# Reshaping a minibinder against a bacterial HhH-GPD protein

The target was a bacterial HhH-GPD domain-containing protein, from a family known for DNA repair, and the sequence used may represent just one domain. Its binding site spanned several helices, the adjoining loops and the start of the chain. The binder was a three-helix minibinder of 74 residues.

Target sequence: MWIPPKSPYDLLQERYWPNDWKILIVCLMLNQTSRKQVEPMIERFFDKWPTASDAAFADEEEMREVVKSLGMYNRRVKTIKNMSNQYLSGFENAKELYGCGKYADDAYRIFMKGDWQDVEPNDQALNKYHDWLKEENNVSV

Starting binder: MRRLFAGLSEREAERFFRRMVEHAAVAVVFDGIDEEEALRRAMRYIGSFGDDEREEFRELFEEEVREFRERLRQ

Predicted starting complex, target first:
């Protein structure tokens, strides 16, 4: 079982391991936003919808109000519900999931699959974690 | 629900069951959701299936919760 180490950067994704659905939700929320915007609302989101089943069945107006502060909230609600339904149906790579691209796939590989050596993140925060992880494996003796 | 199981092959249905079981068990063990509540939420999603499938889900879910708890003691 792969256990991603805790880094000094304390990425939001680190907080939700091993709940891979929550890690994917965090990636969706961080799309075209900042950690500063997501961090104040993400725990309220999970309090209301703690599982993929809850999100899939969520009342759209209620979810819209919770994600409203991030902008593009009609699109975000659609993306979250579609991704959650696909997640429950099963997948091989996170890129298969609605709204999930390279960023979400890189995070999934690093935090869930553990095949981080071949990952080359474009995202600055994820790249900092990846560089740190590389250093930890080169100097740990 | 009915949409998720209608038209699925046996292999696809089994993969869906495993995903649902794992996700629910993670929520209990790592996120602290009440075991009966997590089961109820999952059953809401698959509730159109017969009693045999629901019983199988409960058994697999309880086993997965136990396995995760044992790993945490490591």
């Amino acid at each position: 079982m792969w256990i991603p180490p805790k880094s000094p950067y304390d990425l939001l994704q680190e907080r939700y391991w091993p709940n891979d659905w929550k890690i994917l939700i965090v990636c969706l929320m961080l799309n075209q936003t900042s950690r500063k915007q997501v961090e104040p609302m993400i725990e309220r989101f999970f309090d209301k919808w703690p599982t993929a089943s809850d999100a899939a069945f969520a009342d759209e107006e209620e979810m819209r109000e919770v994600v409203k502060s991030l902008g593009m909230y009609n699109r975000r609600v659609k993306t979250i519900k579609n991704m959650s339904n696909q997640y429950l149906s099963g997948f091989e790579n996170a890129k298969e999931l609605y709204g999930c691209g390279k960023y979400a796939d890189d995070a999934y590989r690093i935090f869930m699959k553990g095949d981080w050596q071949d990952v080359e993140p474009n995202d600055q925060a994820l790249n900092k974690y990846h560089d740190w992880l590389k250093e930890e494996n080169n100097v740990s003796v | 629900m009915r949409r998720l199981f209608a038209g699925l092959s046996e292999r696809e249905a089994e993969r869906f069951f495993r995903r649902m079981v794992e996700h629910a068990a993670v929520a209990v063990v790592f996120d602290g959701i009440d075991e009966e509540e997590a089961l109820r939420r999952a059953m809401r999603y698959i509730g159109s299936f017969g009693d045999d499938e629901r019983e199988e889900f409960r058994e697999l879910f309880e086993e997965e919760v136990r396995e995760f708890r044992e790993r945490l003691r490591q």

Every statement here about binding came from a prediction, as did every structure, and nothing was measured.

At the outset, the binder's first helix ran from target Leu88 and Tyr87 to the loop holding Pro18 and Asn19. Its second helix lay against the target stretch from Pro50 to Phe57. Each variant carried one replacement and was compared with the parent sequence, meaning the best design up to that point.

## 1. Arg71 to Trp

We begin in the binder's third helix, where Arg71 to Trp raised computed binding. The arginine had only grazed target Met1, whereas the tryptophan packed against both Met1 and Ile3. Those side chains are hydrophobic, and a broad indole ring probably suited them better than a flexible, charged chain. Trp71 entered the parent sequence.

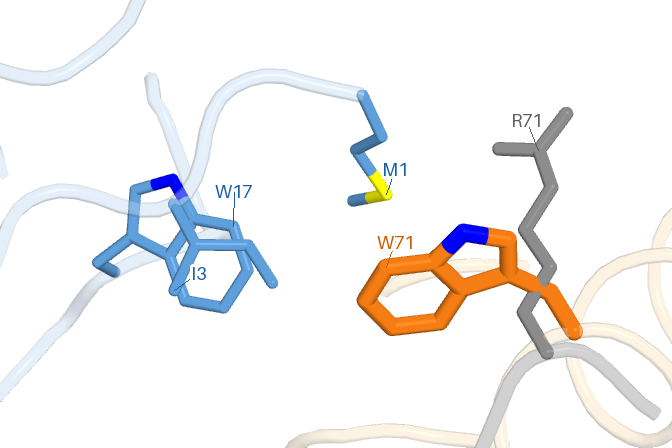
Arg71 to Trp beside target Met1, Ile3 and Trp17, with the old side chain gray, the new one orange and target residues blue. Here and below, any dashes link polar atoms that lie close in one sampled model; the discussion ignores those that don't recur across predictions.

## 2. Ala42 to Gly

Computed binding fell sharply with Ala42 to Gly, in the second helix. The alanine had made light contact with target Ser53, and glycine kept no consistent contact. So small a loss hardly explained the result. Glycine also tends to destabilize helices, so it may have loosened the support for neighboring interface residues. Ala42 stayed.

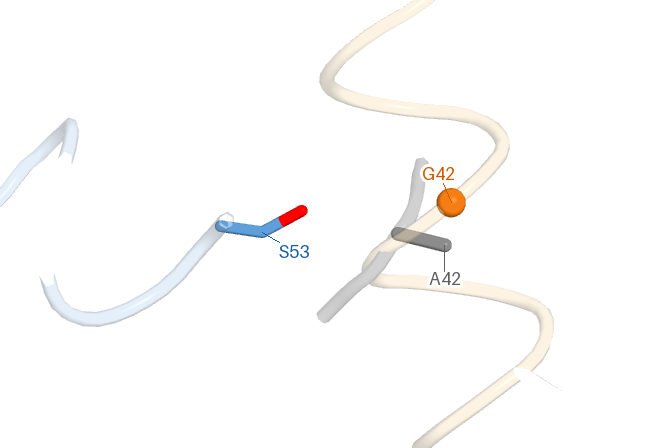
Ala42 to Gly, shown with target Ser53.

## 3. Phe16 to Trp

Replacing Phe16 with Trp, in the first helix, sent computed binding up. Phenylalanine had rested on target Leu88, and tryptophan extended that contact to Phe57 and Ser89. The larger ring plausibly covered more of this mostly hydrophobic patch.

Other contacts shifted too. Binder Met20 settled against target Ser53, binder Asp31 packed against target Lys22, and binder Tyr45 gained a hydrogen bond to target Asp54. Meanwhile, binder Arg19 lost its salt bridge to target Asp20 and its contact with Phe91, and binder Val26 left target Pro18. Trp16 was carried forward alongside Trp71.

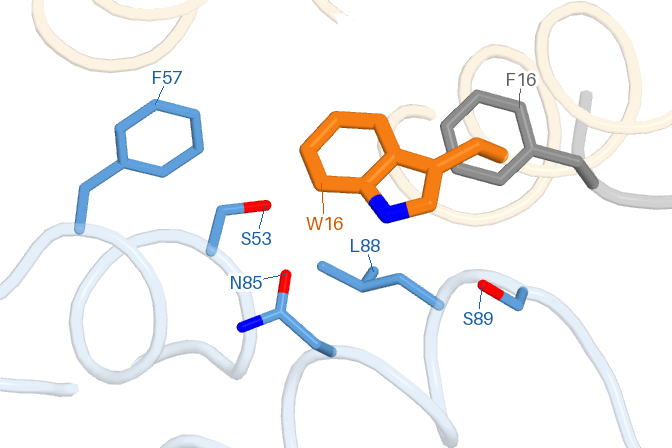
Phe16 to Trp among target Ser53, Phe57, Asn85, Leu88 and Ser89.

## 4. Trp16 to Arg

At the same position, Trp16 to Arg lowered computed binding. Arginine still lay against target Leu88, and it made hydrogen bonds to Ser89 and to the side chain and backbone of Asn85. However, it gave up the packing on Phe57 and Ser89, and binder Met20 slipped off target Ser53. Exposed hydrogen bonds compete with water, so they probably could not repay the lost aromatic surface. The parent sequence kept Trp16.

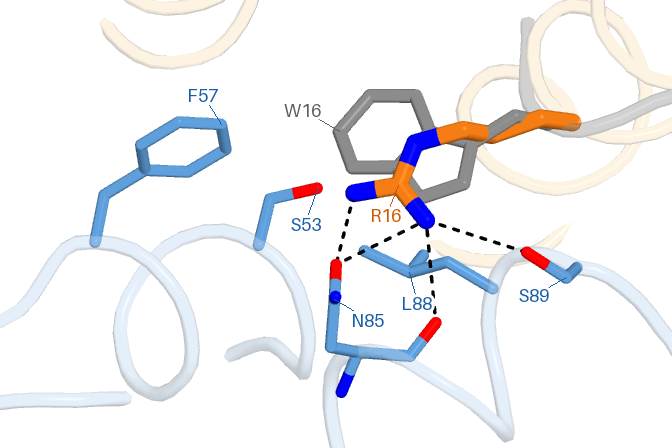
Trp16 to Arg, with target Ser53, Phe57, Asn85, Leu88 and Ser89 around it.

## 5. Tyr45 to Trp

Tyr45 to Trp, in the second helix, brought a large drop in computed binding. Tyrosine had fitted against target Ser53, Asp54 and Phe57 while hydrogen bonding to Asp54. With tryptophan, the binder could not be placed reliably, so its new contacts were unknown. Extra bulk and the missing hydroxyl were both plausible causes. Tyr45 was retained.

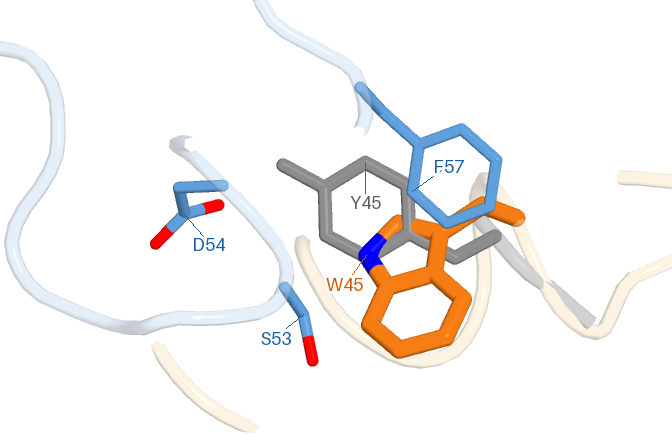
Tyr45 to Trp next to target Ser53, Asp54 and Phe57.

## 6. Phe30 to Ile

Near the end of the first helix, Phe30 to Ile drove computed binding far down. The phenylalanine had packed on target Pro18, and the variant yielded no trustworthy arrangement of the complex. Proline rings sit well against aromatic faces, which a branched aliphatic side chain cannot offer. That lost fit may have mattered, and Phe30 remained.

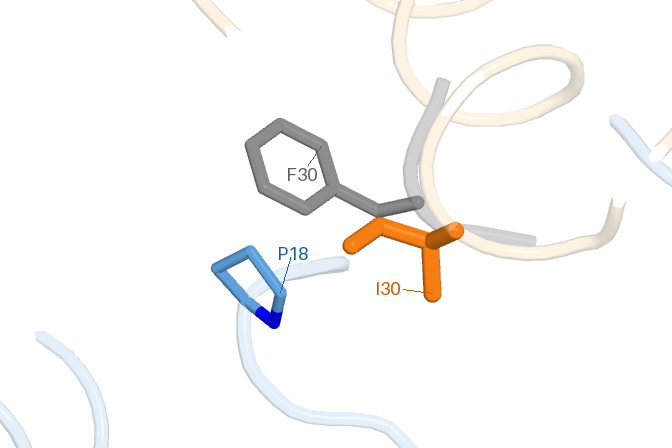
Phe30 to Ile, drawn with target Pro18.

## 7. Trp71 to Leu

Back in the third helix, computed binding dropped steeply with Trp71 to Leu. Where tryptophan had covered target Met1 and Ile3, leucine made no lasting contact. Being hydrophobic was apparently not enough, and the side chain probably needed the indole's reach and breadth. Trp71 stayed.

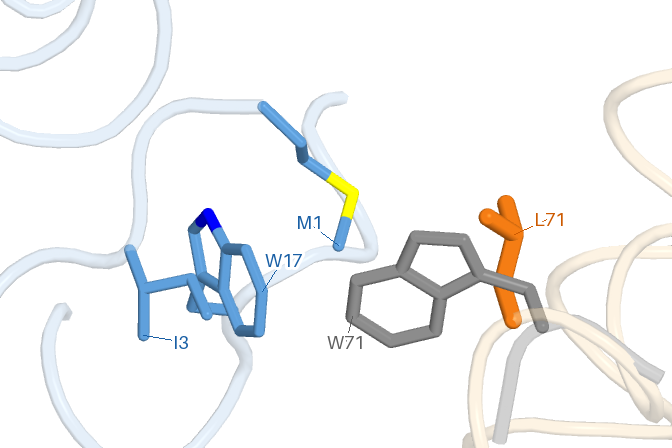
Trp71 to Leu near target Met1, Ile3 and Trp17.

## 8. Ala27 to Leu

With Ala27 to Leu, in the first helix, computed binding went down a long way. Alanine had sat lightly against target Asn19, Pro50 and Thr51, and the leucine variant had no dependable binding geometry. Light contact need not mean spare room: the methyl group may have occupied a gap too narrow for leucine. The replacement was set aside.

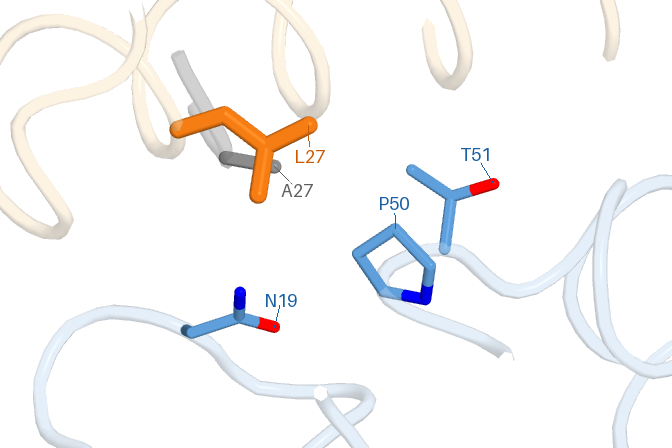
Ala27 to Leu facing target Asn19, Pro50 and Thr51.

## 9. Ala27 to Val

Ala27 to Val also reduced computed binding, though less severely. Valine packed on target Thr51, and binder Arg19 regained target Phe91. Against that, binder Met20 lost target Ser53, binder Asp31 stopped packing on target Lys22, and the hydrogen bond from binder Tyr45 to target Asp54 disappeared. Together with leucine, this suggested that added bulk here disturbed how the helices sat. Ala27 was kept.

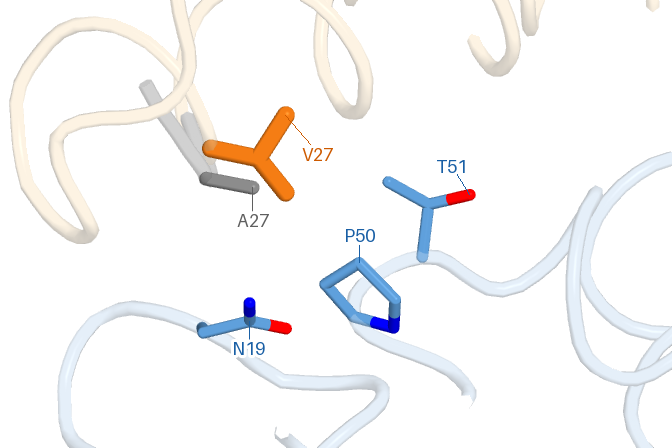
Ala27 to Val, shown with target Asn19, Pro50 and Thr51.

## 10. Arg15 to Lys

Computed binding declined when Arg15, in the first helix, was changed to Lys. Arginine had leaned on target Ser89 and hydrogen bonded to its backbone, while lysine only brushed Leu88 and Ser89. The positive charge was preserved and the contacts thinned, but that alone did not establish the cause. Arg15 remained in the parent sequence.

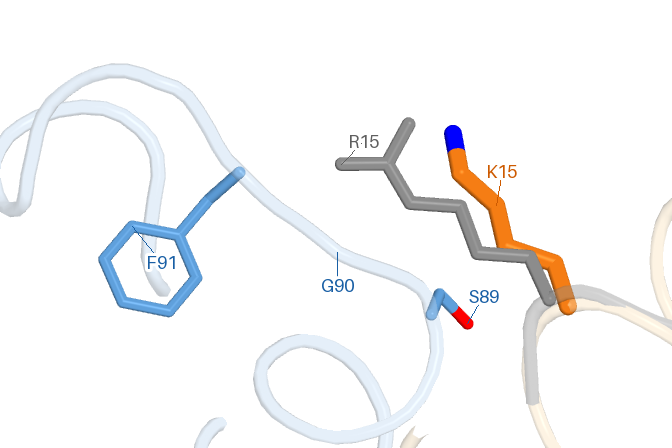
Arg15 to Lys beside target Ser89, Gly90 and Phe91.

## 11. Phe30 to Leu

Phe30 to Leu cut computed binding heavily. The ring that had rested on target Pro18 was gone, and the binder's position became uncertain. Leucine suits a helix better than isoleucine does, so their shared outcome pointed more toward the missing flat ring than toward helix stability. Phe30 stayed.

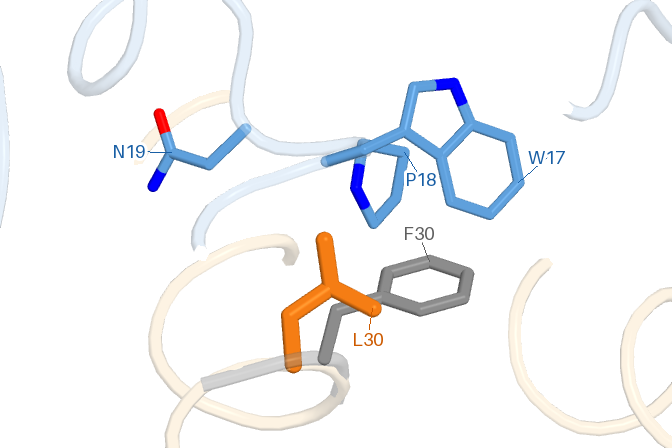
Phe30 to Leu near target Trp17, Pro18 and Asn19, with the variant laid onto the parent's pose.

## 12. Phe30 to Trp

For Phe30 to Trp, computed binding again went far down. No reliable complex emerged to show whether the indole could take over the contact with target Pro18. Aromatic character alone was therefore insufficient. Taken together, the replacements here suggested a need for phenylalanine's particular size and shape, and it was retained.

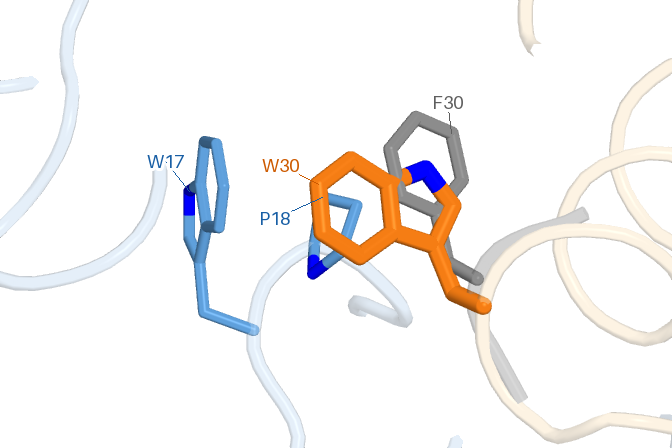
Phe30 to Trp, with target Trp17 and Pro18.

## 13. Trp71 to Ile

Changing Trp71 to Ile moved computed binding down. Isoleucine just reached target Met1 and lost Ile3 altogether. The decline was milder than with leucine, a difference that this faint contact did not clearly explain. Both smaller side chains supported the inference that a broad ring was needed to span the patch, and Trp71 stayed.

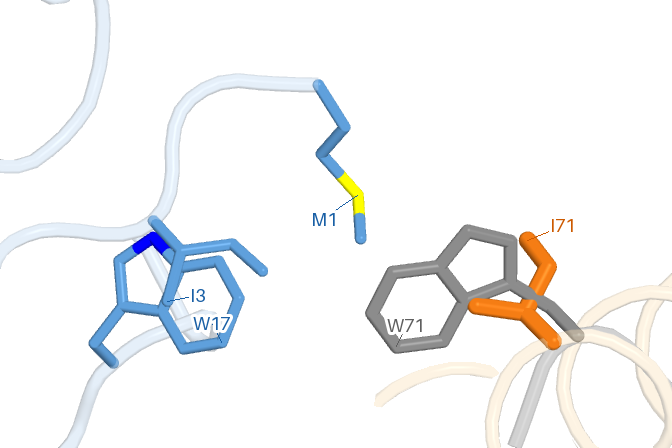
Trp71 to Ile alongside target Met1, Ile3 and Trp17.

## 14. Arg41 to Glu

A steep fall in computed binding followed Arg41 to Glu, in the second helix. Arginine had packed on target Pro50 and formed a salt bridge with Asp54. The variant could not be positioned with confidence. Reversing the charge would have put a carboxylate near another carboxylate, probably turning attraction into repulsion. Arg41 was kept.

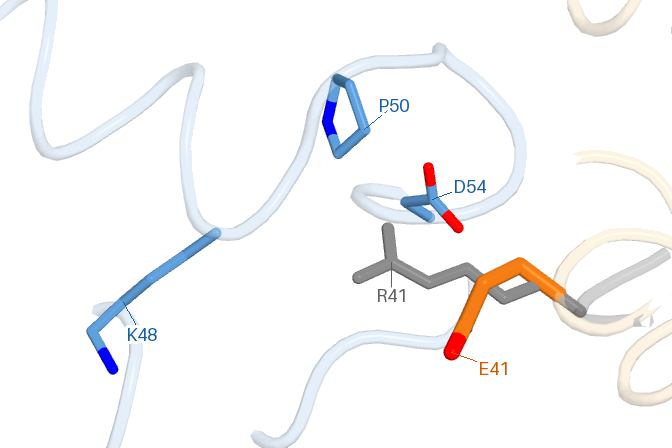
Arg41 to Glu near target Lys48, Pro50 and Asp54, with the variant superimposed on the parent's pose.

## 15. His23 to Asn

In the middle of the first helix, His23 to Asn lifted computed binding by a large margin. Histidine had packed against target Trp21, Thr51, Ala52 and Tyr87, with a hydrogen bond to the Ala52 backbone. Asparagine preserved that bond and the Tyr87 contact, gave up the other packing, and added a hydrogen bond to target Asn19.

Elsewhere, binder Met1 met target Phe57, binder Leu4 met target Asn85, and binder Val26 returned to target Pro18. A compact amide, able to donate and accept hydrogen bonds, may have bridged the site while letting the binder settle more closely. Asn23 joined Trp16 and Trp71 in the parent sequence.

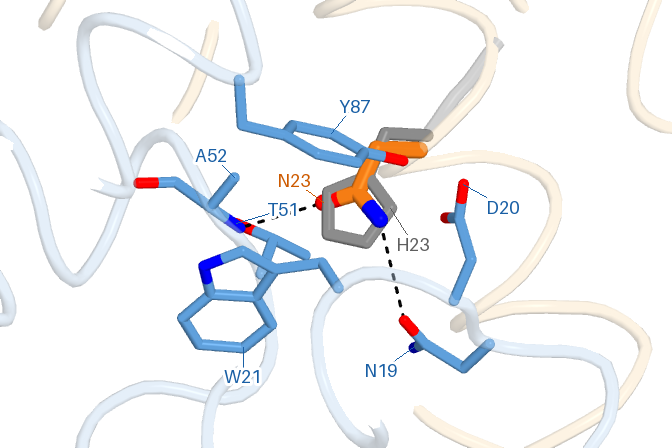
His23 to Asn among target Asn19, Asp20, Trp21, Thr51, Ala52 and Tyr87.

## 16. Arg15 to Ile

Arg15 to Ile left computed binding about level. The hydrogen bond to the backbone of target Ser89 vanished, and isoleucine merely skimmed Leu88, Ser89 and Gly90. That bond thus seemed dispensable, at least in this parent. The contacts did not explain why lysine had done worse, although it had been tested before Asn23 arrived. Arg15 stayed.

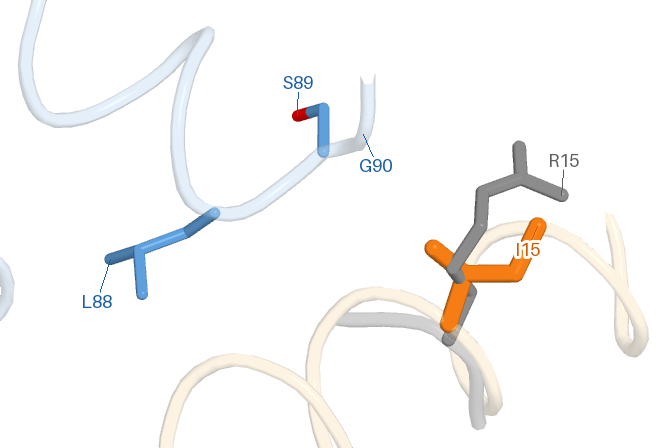
Arg15 to Ile next to target Leu88, Ser89 and Gly90.

## 17. Arg2 to Lys

Computed binding held roughly steady with Arg2 to Lys, in the binder's opening loop. Neither side chain made persistent contact with the target. An exchange that preserved charge away from the interface presumably had little to disturb, and it was not adopted.

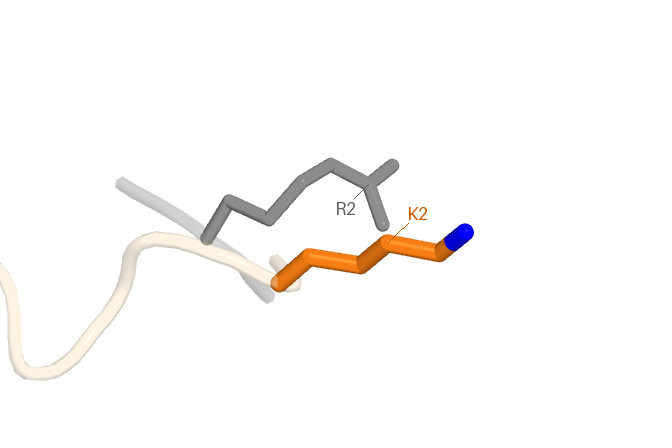
Arg2 to Lys, with no target residue close enough to draw.

## 18. Arg19 to Lys

Exchanging the first helix's Arg19 for Lys made little difference to computed binding. Lysine kept the packing on target Tyr87 and Leu88, but lost Gly90 and the hydrogen bond to the Tyr87 backbone. Binder Met1 also came away from target Phe57. The hydrocarbon stem common to both side chains may have supplied most of what mattered. The parent sequence retained Arg19.

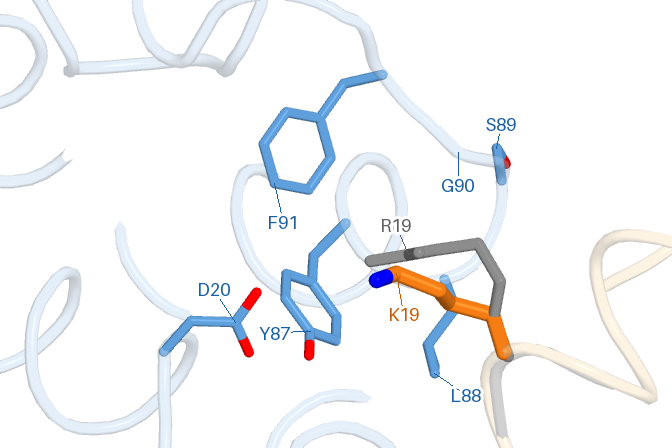
Arg19 to Lys, shown with target Asp20, Tyr87, Leu88, Ser89, Gly90 and Phe91.

## 19. Asp31 to His

At the end of the first helix, Asp31 to His pushed computed binding sharply down. Aspartate had hydrogen bonded to target Asn19 and formed a salt bridge with Lys22, against which it also packed. The histidine variant gave no credible placement. A bulkier, largely neutral ring probably could not replace the carboxylate's pairing with lysine. Asp31 stayed.

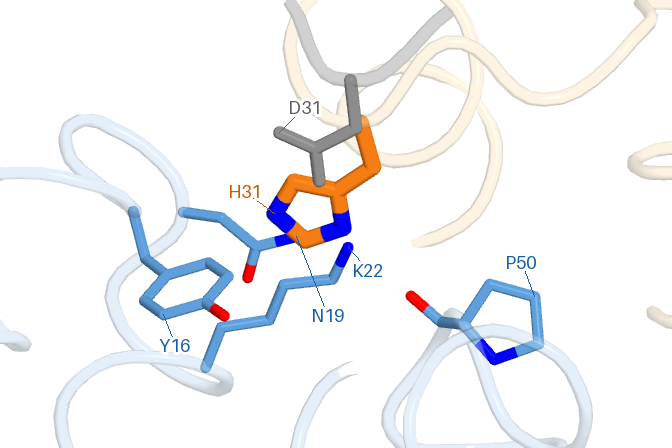
Asp31 to His near target Tyr16, Asn19, Lys22 and Pro50, with the variant overlaid on the parent's pose.

## What this target asked of a binder

The best design overall was variant 15, which combined Arg71 to Trp, Phe16 to Trp and His23 to Asn. Its computed binding stood far above that of the starting binder, and its interface was predicted with confidence.

Final binder: MRRLFAGLSEREAERWFRRMVENAAVAVVFDGIDEEEALRRAMRYIGSFGDDEREEFRELFEEEVREFREWLRQ

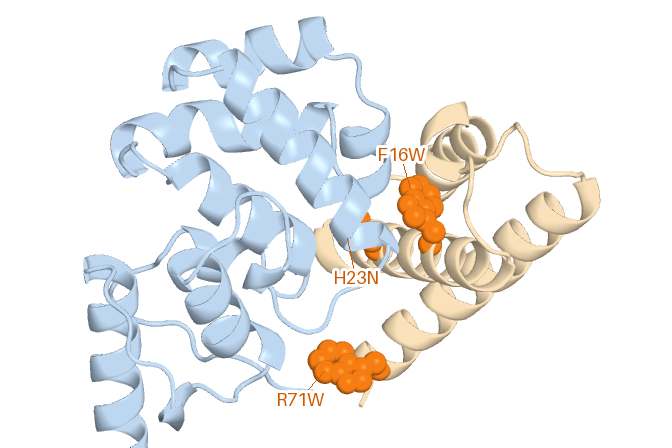
The whole final complex, with the target pale blue, the binder pale orange and the side chains that differ from the start as orange spheres.

The predictions favored broad aromatic side chains on two hydrophobic patches: binder Trp16 over target Phe57 and Leu88, and binder Trp71 over target Met1 and Ile3. Other rings appeared to need a closer fit, with binder Phe30 on target Pro18 and binder Tyr45 against target Ser53, Asp54 and Phe57.

In the middle of the interface, they favored small side chains, with binder Asn23 linking target Asn19 to the Ala52 backbone and an alanine at binder position 27. They also favored complementary charges, with binder Asp31 opposite target Lys22 and binder Arg41 opposite target Asp54. Binder positions 2 and 19 tolerated lysine, while position 15 gave mixed results.

On the binder, the predictions argued against arginine at 16, smaller aliphatic side chains at 71, added bulk at 27 or 45, and glycine at 42. They also argued against exchanging Phe30 for other hydrophobic shapes, or giving up the charge pairing at 31 or 41.